How does a binder grip a surface where exposed hydrophobic side chains lie among charged ones? It has to cover the greasy groups while leaving each charge either a partner or access to water. That is the problem posed by this site on a DUF551 domain-containing protein from Tissierella, and the binder here is a nanobody.

The target sequence is: MDIEKTIDELRYIKEYFHVDKGSLELAINILEKQLKDKWIPVSERLPNDTECNEFDDMHPNHRKFLCTIKIADYEPQIRVLFLSEVFGWKYGADDYNKYVIAWKPLPELYKEVN

The starting nanobody is: EVQLVESGGGLVQPGGSLRLSCAASGRTSGILIMGWFRQAPGKGRELVASISSSGSSKYYPDSVEGRFTISRDNAKRMVYLQMNSLRAEDTAVYYCAAEVPRRGSPNTVYWGQGTQVTVSS

Residues are numbered sequentially along each chain, without an antibody numbering scheme. All structures and outcomes are computed, not measured, with each effect judged by comparing predicted interfaces.

At the start, binder Ile33, Phe37, Leu47, Ser50 and Glu99 surround target Phe87. In the second binding loop, CDR2, binder Ser57 and Tyr59 meet the stretch around target Asp95, while framework Asp62 and Glu65 form salt bridges with target Lys98. In CDR3, binder Pro106 rests on target Asp57. Each round edits the current lead, meaning the best nanobody so far, initially the starting one.

What does Ser50Asn/Ser52Arg/Gly104Ala do? It gives a far poorer predicted binder. In the lead, binder Ser50 lies against target Phe87, while Ser52 and Gly104 only graze the surface. The variant cannot be placed reliably, so there are no new contacts to explain the loss.

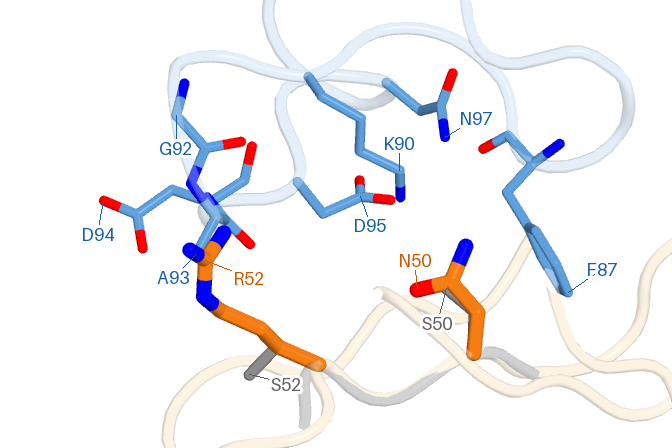
Ser50Asn/Ser52Arg laid onto the lead's pose, with old side chains gray, new ones orange, and target residues, including Phe87 and Ala93, blue. In every panel, a dashed line is a polar contact in that particular model; the discussion ignores those that don't recur across predictions.

How does Met34Arg/Gly35Leu/Ser105Tyr fare? The modelled interface deteriorates sharply, leaving no dependable pose. Binder Met34 and Gly35 in CDR1 originally skim target Phe87. A side chain in place of the glycine could crowd that ring, although either other edit might be responsible.

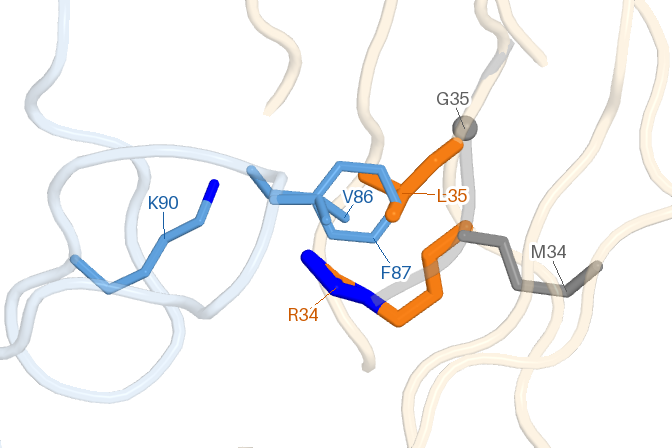
Met34Arg/Gly35Leu overlaid on the lead's pose near target Val86 and Phe87.

What comes of Ile33Phe/Ser50Arg/Tyr59Thr? It is predicted to weaken binding greatly. Binder Ile33 and Ser50 normally cover target Phe87, and binder Tyr59 lies along target Asp95, Asn97 and Lys98. Both patches change together and the new placement is uncertain, so the cause stays open.

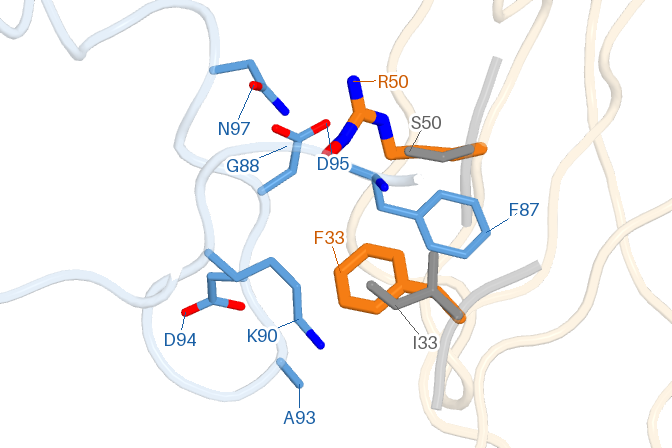
Ile33Phe/Ser50Arg beside target Phe87, Lys90 and Asp95.

What about Ile33Ala/Ala97Phe/Gly104Asp? This set is predicted to be very harmful, and no trustworthy pose emerges. Alanine probably gives up the packing of binder Ile33 against target Phe87 and Lys90, and the new aspartate may be repelled by target Asp57.

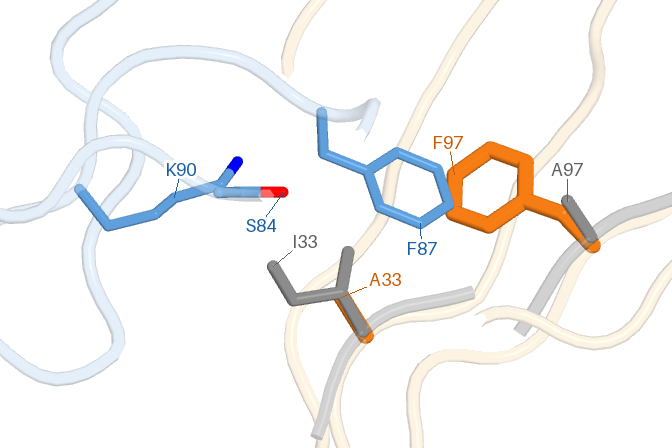
Ile33Ala/Ala97Phe superposed on the lead's pose by target Ser84, Phe87 and Lys90.

Where does Gly35Arg/Ser57Val/Gly104His take the design? It becomes much less likely to bind, by the model. Binder Ser57 had rested against target Asp94 and hydrogen bonded to the backbone of target Asp95. Valine has no hydroxyl to offer there, though without a settled pose that explanation is tentative.

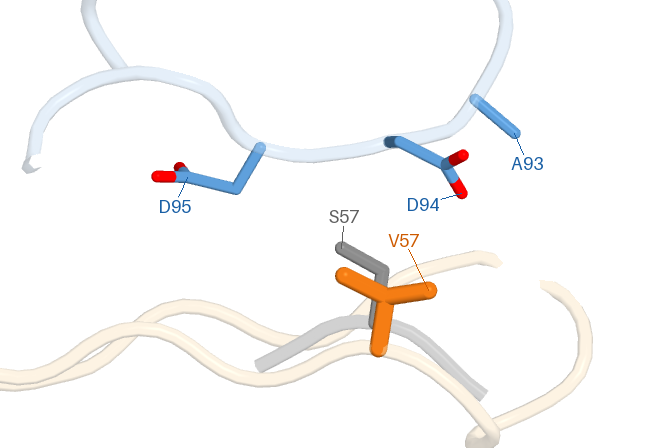
Ser57Val laid onto the lead's pose beside target Ala93, Asp94 and Asp95.

How does the interface respond to Gly35Thr/Tyr59Phe/Glu99Tyr? In the model it deteriorates severely. Binder Glu99 had hydrogen bonded to target Ser84 and the backbone of target Glu85. A bulky tyrosine may fit that loop badly, but the variant's own contacts cannot be established.

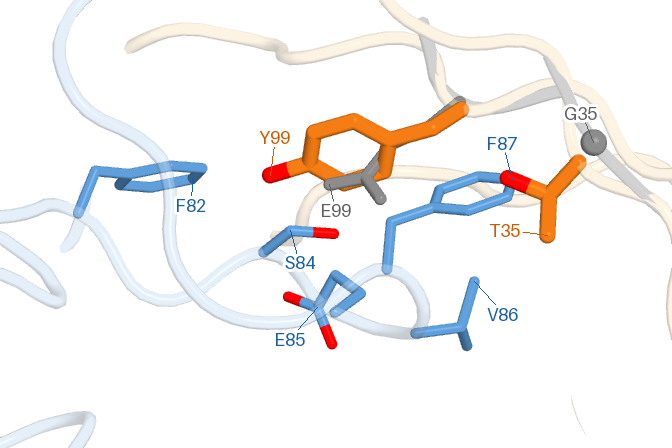
Glu99Tyr/Gly35Thr overlaid on the lead's pose near target Ser84, Glu85 and Phe87.

What is the effect of Ile33Met/Tyr59Lys/Gly104Val? Predicted binding is far weaker, with no clear docking arrangement. Replacing binder Tyr59 with lysine removes a broad ring and puts a positive charge near target Lys98, which could contribute.

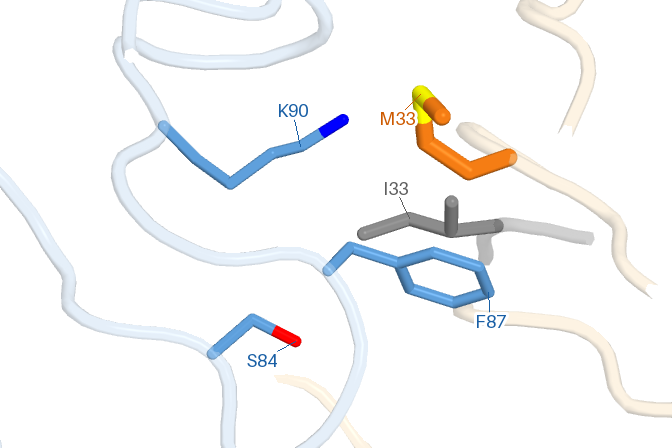
Ile33Met with target Ser84, Phe87 and Lys90.

And Tyr59Phe/Glu99Asn/Asn107His? The result is a much poorer predicted binder. It removes the binder's tyrosine hydroxyl, shortens the side chain facing target Ser84, and alters a light contact with target Phe82 and Glu85. The model finds no convincing placement, so no single edit can be blamed.

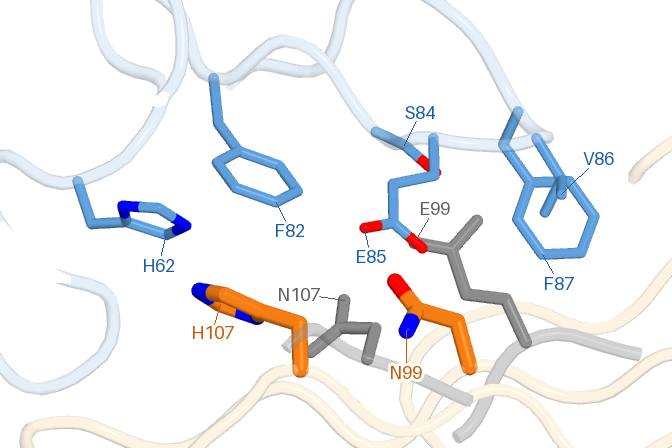
Glu99Asn/Asn107His near target Phe82, Ser84 and Glu85.

What happens with Ile33Tyr/Ser50Gln/Ala98Asn? It is predicted to be harmless, about level with the lead. Binder Tyr33 keeps the contacts with target Phe87 and Lys90 and adds target Ser84. Binder Gln50 hydrogen bonds to target Lys90, Asp95 and the Phe87 backbone, while binder Asn98 makes no lasting contact.

Extra hydrogen bonds need not bring a gain, perhaps because polar groups must shed water to form them. The starting nanobody remains the current lead.

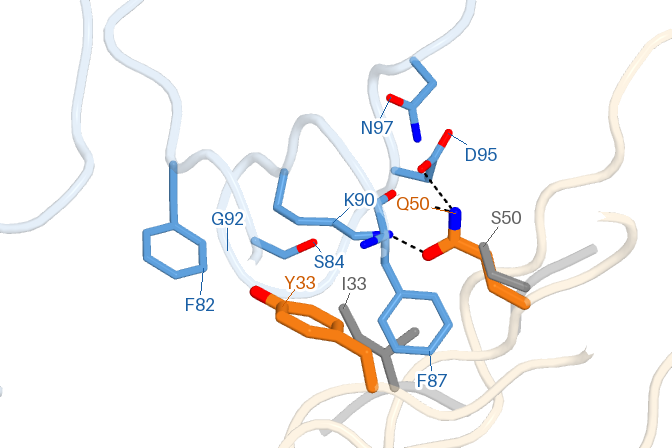
Ile33Tyr/Ser50Gln among target Ser84, Phe87, Lys90 and Asp95.

How does Gly35Pro/Glu99Lys/Gly104Gln compare? It is far less likely to bind, by the model, and has no reliable pose. Proline constrains the binder backbone beside target Phe87, and lysine cannot accept hydrogen bonds as glutamate can near target Ser84. Either might matter.

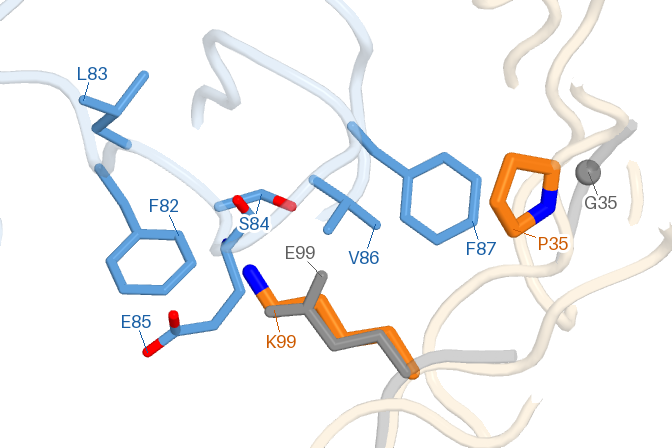
Glu99Lys/Gly35Pro superposed on the lead's pose at target Ser84, Glu85 and Phe87.

What follows from Ile33Asp/Tyr59Leu/Gly104Ala? These edits are predicted to be strongly harmful. The new geometry is unresolved, but aspartate would put a charge where binder Ile33 covered target Phe87, a plausible cost even with target Lys90 nearby.

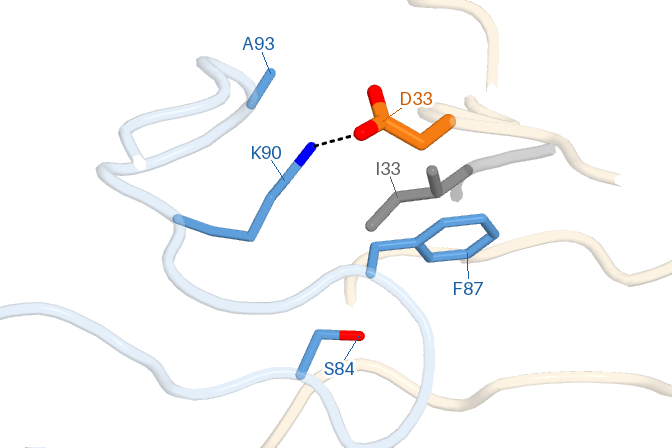
Ile33Asp next to target Phe87 and Lys90.

What does the model make of Ser52Thr/Ser57Thr/Ser105Thr? It predicts much weaker binding and cannot settle on a placement. These binder serines sit by target Ala93, Asp94 and Asp57, respectively. Threonine keeps the hydroxyl, so its added methyl may disturb the fit or the loop shape.

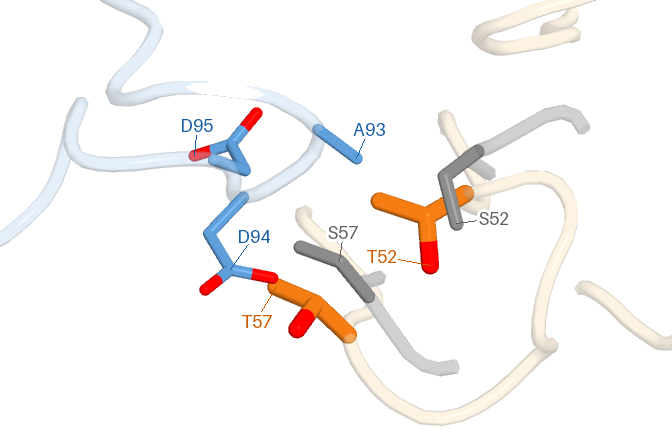
Ser57Thr/Ser52Thr alongside target Ala93, Asp94 and Asp95.

How does Met34Gln/Glu99Asn/Pro106Arg turn out? It is a better predicted binder and becomes the current lead. Binder Arg106 lies against target Asp57 and Met58, where proline met only the aspartate. Binder Ser105 gains a backbone hydrogen bond with target Asp57, and binder Leu32 and Ile33 reach target Ala93.

Meanwhile binder Asn99 loses glutamate's hydrogen bonds, retaining only target Phe87, which binder Gln34 hardly meets. Removing proline may let CDR3 settle closer, but no edit is isolated.

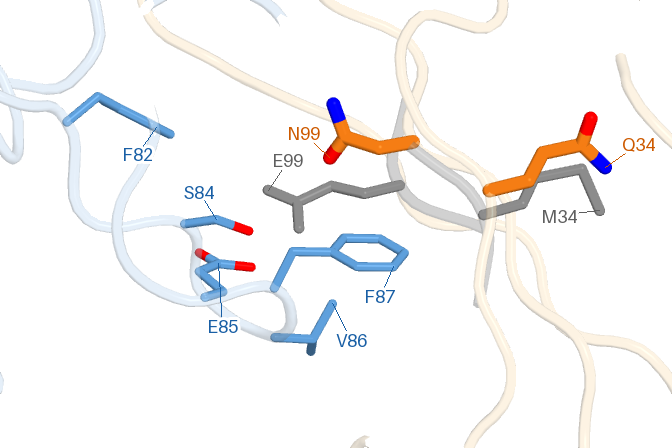
Glu99Asn/Met34Gln near target Ser84, Glu85 and Phe87.

What does Ile33Trp/Ser52Asn/Ser105Arg do to this lead? The modelled interface deteriorates, and the edits are dropped. Binder Trp33 reaches target Phe82 and, like binder Asn52, hydrogen bonds to the backbone of target Ala93. However, binder Ser105 had bonded to the backbones of target Asp57 and His59 and leaned on target His62, whereas arginine merely brushes target Met58. That loss may outweigh the gains in this setting.

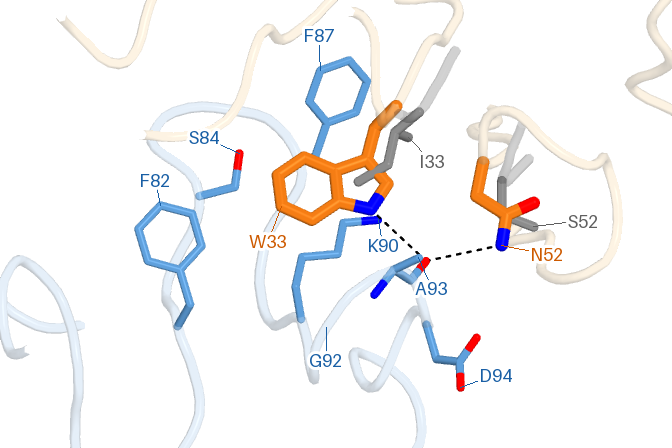
Ile33Trp/Ser52Asn with target Phe82, Phe87, Lys90 and Ala93.

What about Gly35Tyr/Ser50Trp/Asn99Met? It is predicted to weaken binding drastically, and no credible pose remains. All three binder positions border target Phe87, so large rings in place of glycine and serine plausibly overfill the space it occupies.

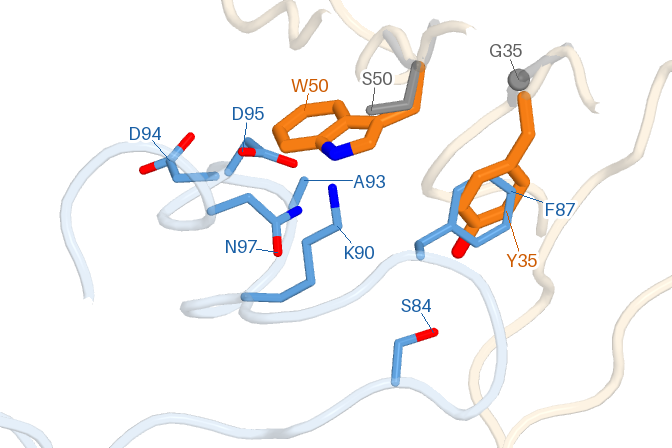
Ser50Trp/Gly35Tyr laid onto the lead's pose around target Phe87 and Lys90.

How does Ile33Trp/Asn99Glu/Asn107Tyr fare? The modelled interface improves, making this the current lead. Binder Trp33 keeps isoleucine's contacts with target Phe87, Lys90 and Ala93, adds target Phe82 and Ser84, and hydrogen bonds to the target Ala93 backbone. A broad ring carrying an NH donor seems well suited to this mixed patch.

The restored binder Glu99 bonds to the backbones of target Glu85 and Val86. Binder Tyr107 rests on target Phe82 as asparagine did, and binder Arg106 gains a salt bridge with target Asp57. Since tryptophan also appeared in a poorer variant, its companions evidently matter.

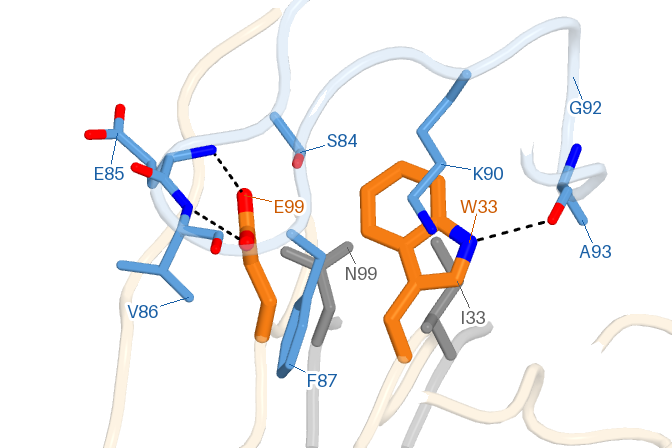
Ile33Trp/Asn99Glu among target Glu85, Val86, Phe87 and Ala93.

What comes of Trp33Val/Ser105Arg/Arg106Pro? It is a poorer predicted binder, so the lead stands. Binder Val33 reaches only target Phe87 and Lys90, binder Arg105 loses serine's hydrogen bonds, and binder Pro106 touches target His62 in place of the salt bridge. Binder Glu99 also loses contact with target Ser84 and Glu85, suggesting a cost spread across both loops.

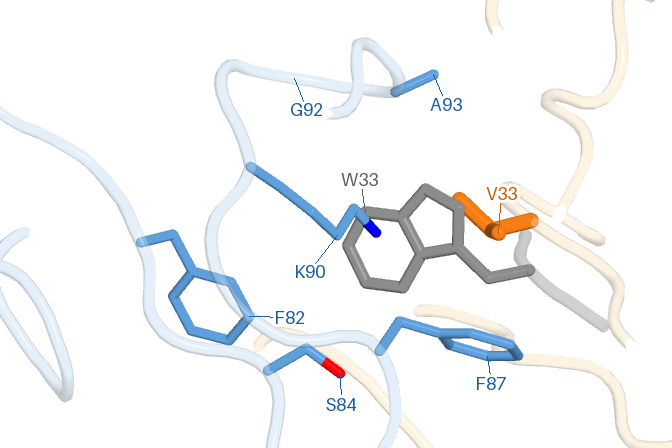
Trp33Val facing target Phe82, Phe87, Lys90 and Ala93.

Where does Glu99Thr/Gly104Met/Ser105Ile leave things? It is predicted to be very harmful and is not kept. Binder Thr99 retains target Phe87 but loses the backbone hydrogen bonds, and binder Met104 finds no steady partner. Binder Ile105 trades its hydrogen bonds for packing along target Asp57 through Pro60, which apparently does not compensate.

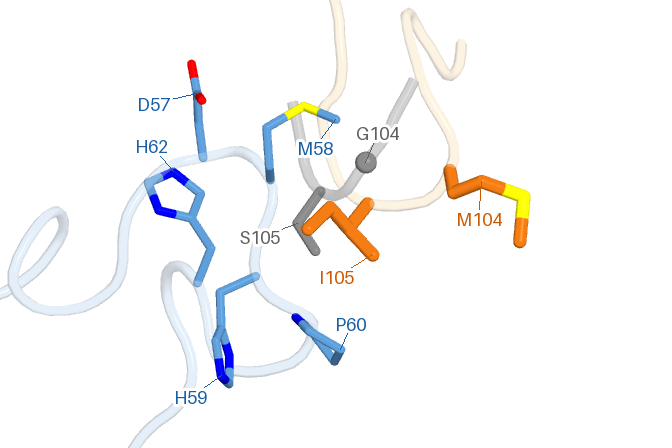
Ser105Ile/Gly104Met by target Asp57, Met58, His59 and Pro60.

What is the effect of Pro101Ser/Ser105Arg/Tyr107Asn? It is predicted to strengthen binding and becomes the current lead. Binder position 101 has no stable target contact before or after. Binder Arg105 gives up serine's hydrogen bonds, and binder Asn107 only skims target Phe82 and Glu85.

Binder Arg106 exchanges its salt bridge with target Asp57 for a backbone hydrogen bond and now meets target Glu85, though it also nears the like charge of target Arg63. These contacts do not clearly explain the gain; losing the proline may let the loop rearrange.

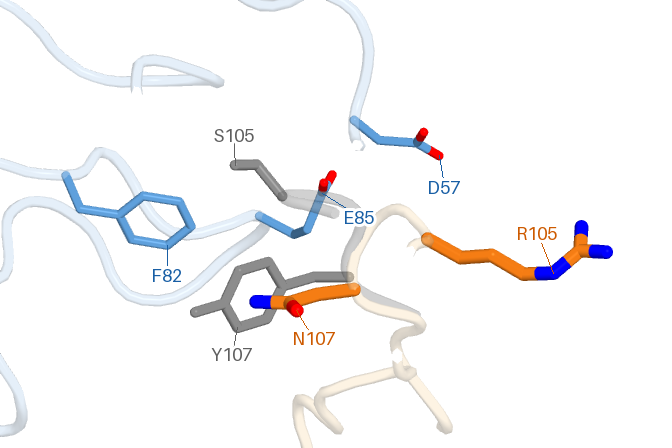
Ser105Arg/Tyr107Asn near target Asp57, Phe82 and Glu85, with the old binder laid onto the new pose.

This lead is the best design overall, a far better predicted binder than the start, with a confidently modelled interface. Its net edits are Ile33Trp/Met34Gln/Pro101Ser/Ser105Arg/Pro106Arg, since positions 99 and 107 have returned to their original residues.

Its sequence is: EVQLVESGGGLVQPGGSLRLSCAASGRTSGILWQGWFRQAPGKGRELVASISSSGSSKYYPDSVEGRFTISRDNAKRMVYLQMNSLRAEDTAVYYCAAEVSRRGRRNTVYWGQGTQVTVSS

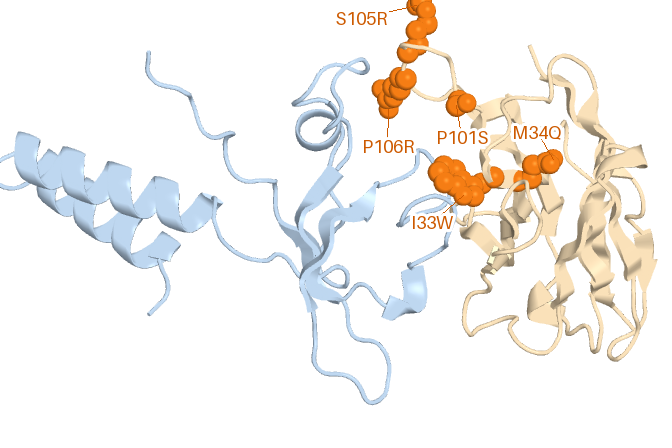
The whole final complex, with the target pale blue, the binder pale orange and side chains that differ from the start as orange spheres.

So what does this target want? The predictions favor enclosing target Phe87 with binder Trp33, Phe37, Leu47 and Ser50, with the tryptophan also reaching target Phe82 and the target Ala93 backbone. Around that core they favor binder Glu99 to accept hydrogen bonds from the backbone of target Glu85 and Val86, with binder Val109 packed alongside. Binder Ser57 and Tyr59 supply a small polar group and a ring near target Asp95. In CDR3, they favor Arg106, which lies against target Asp57 and forms a salt bridge with target Glu85, in a loop without prolines at 101 and 106.

The predictions disfavor replacing binder Gly35, Gly104, Ser57 or Tyr59, as every variant doing so fares far worse. Small or acidic residues at binder position 33, and arginine or tryptophan at 50, likewise appear only in poorer predicted binders. Because the edits always come in groups, these are patterns to design by, and none proves the effect of a single residue.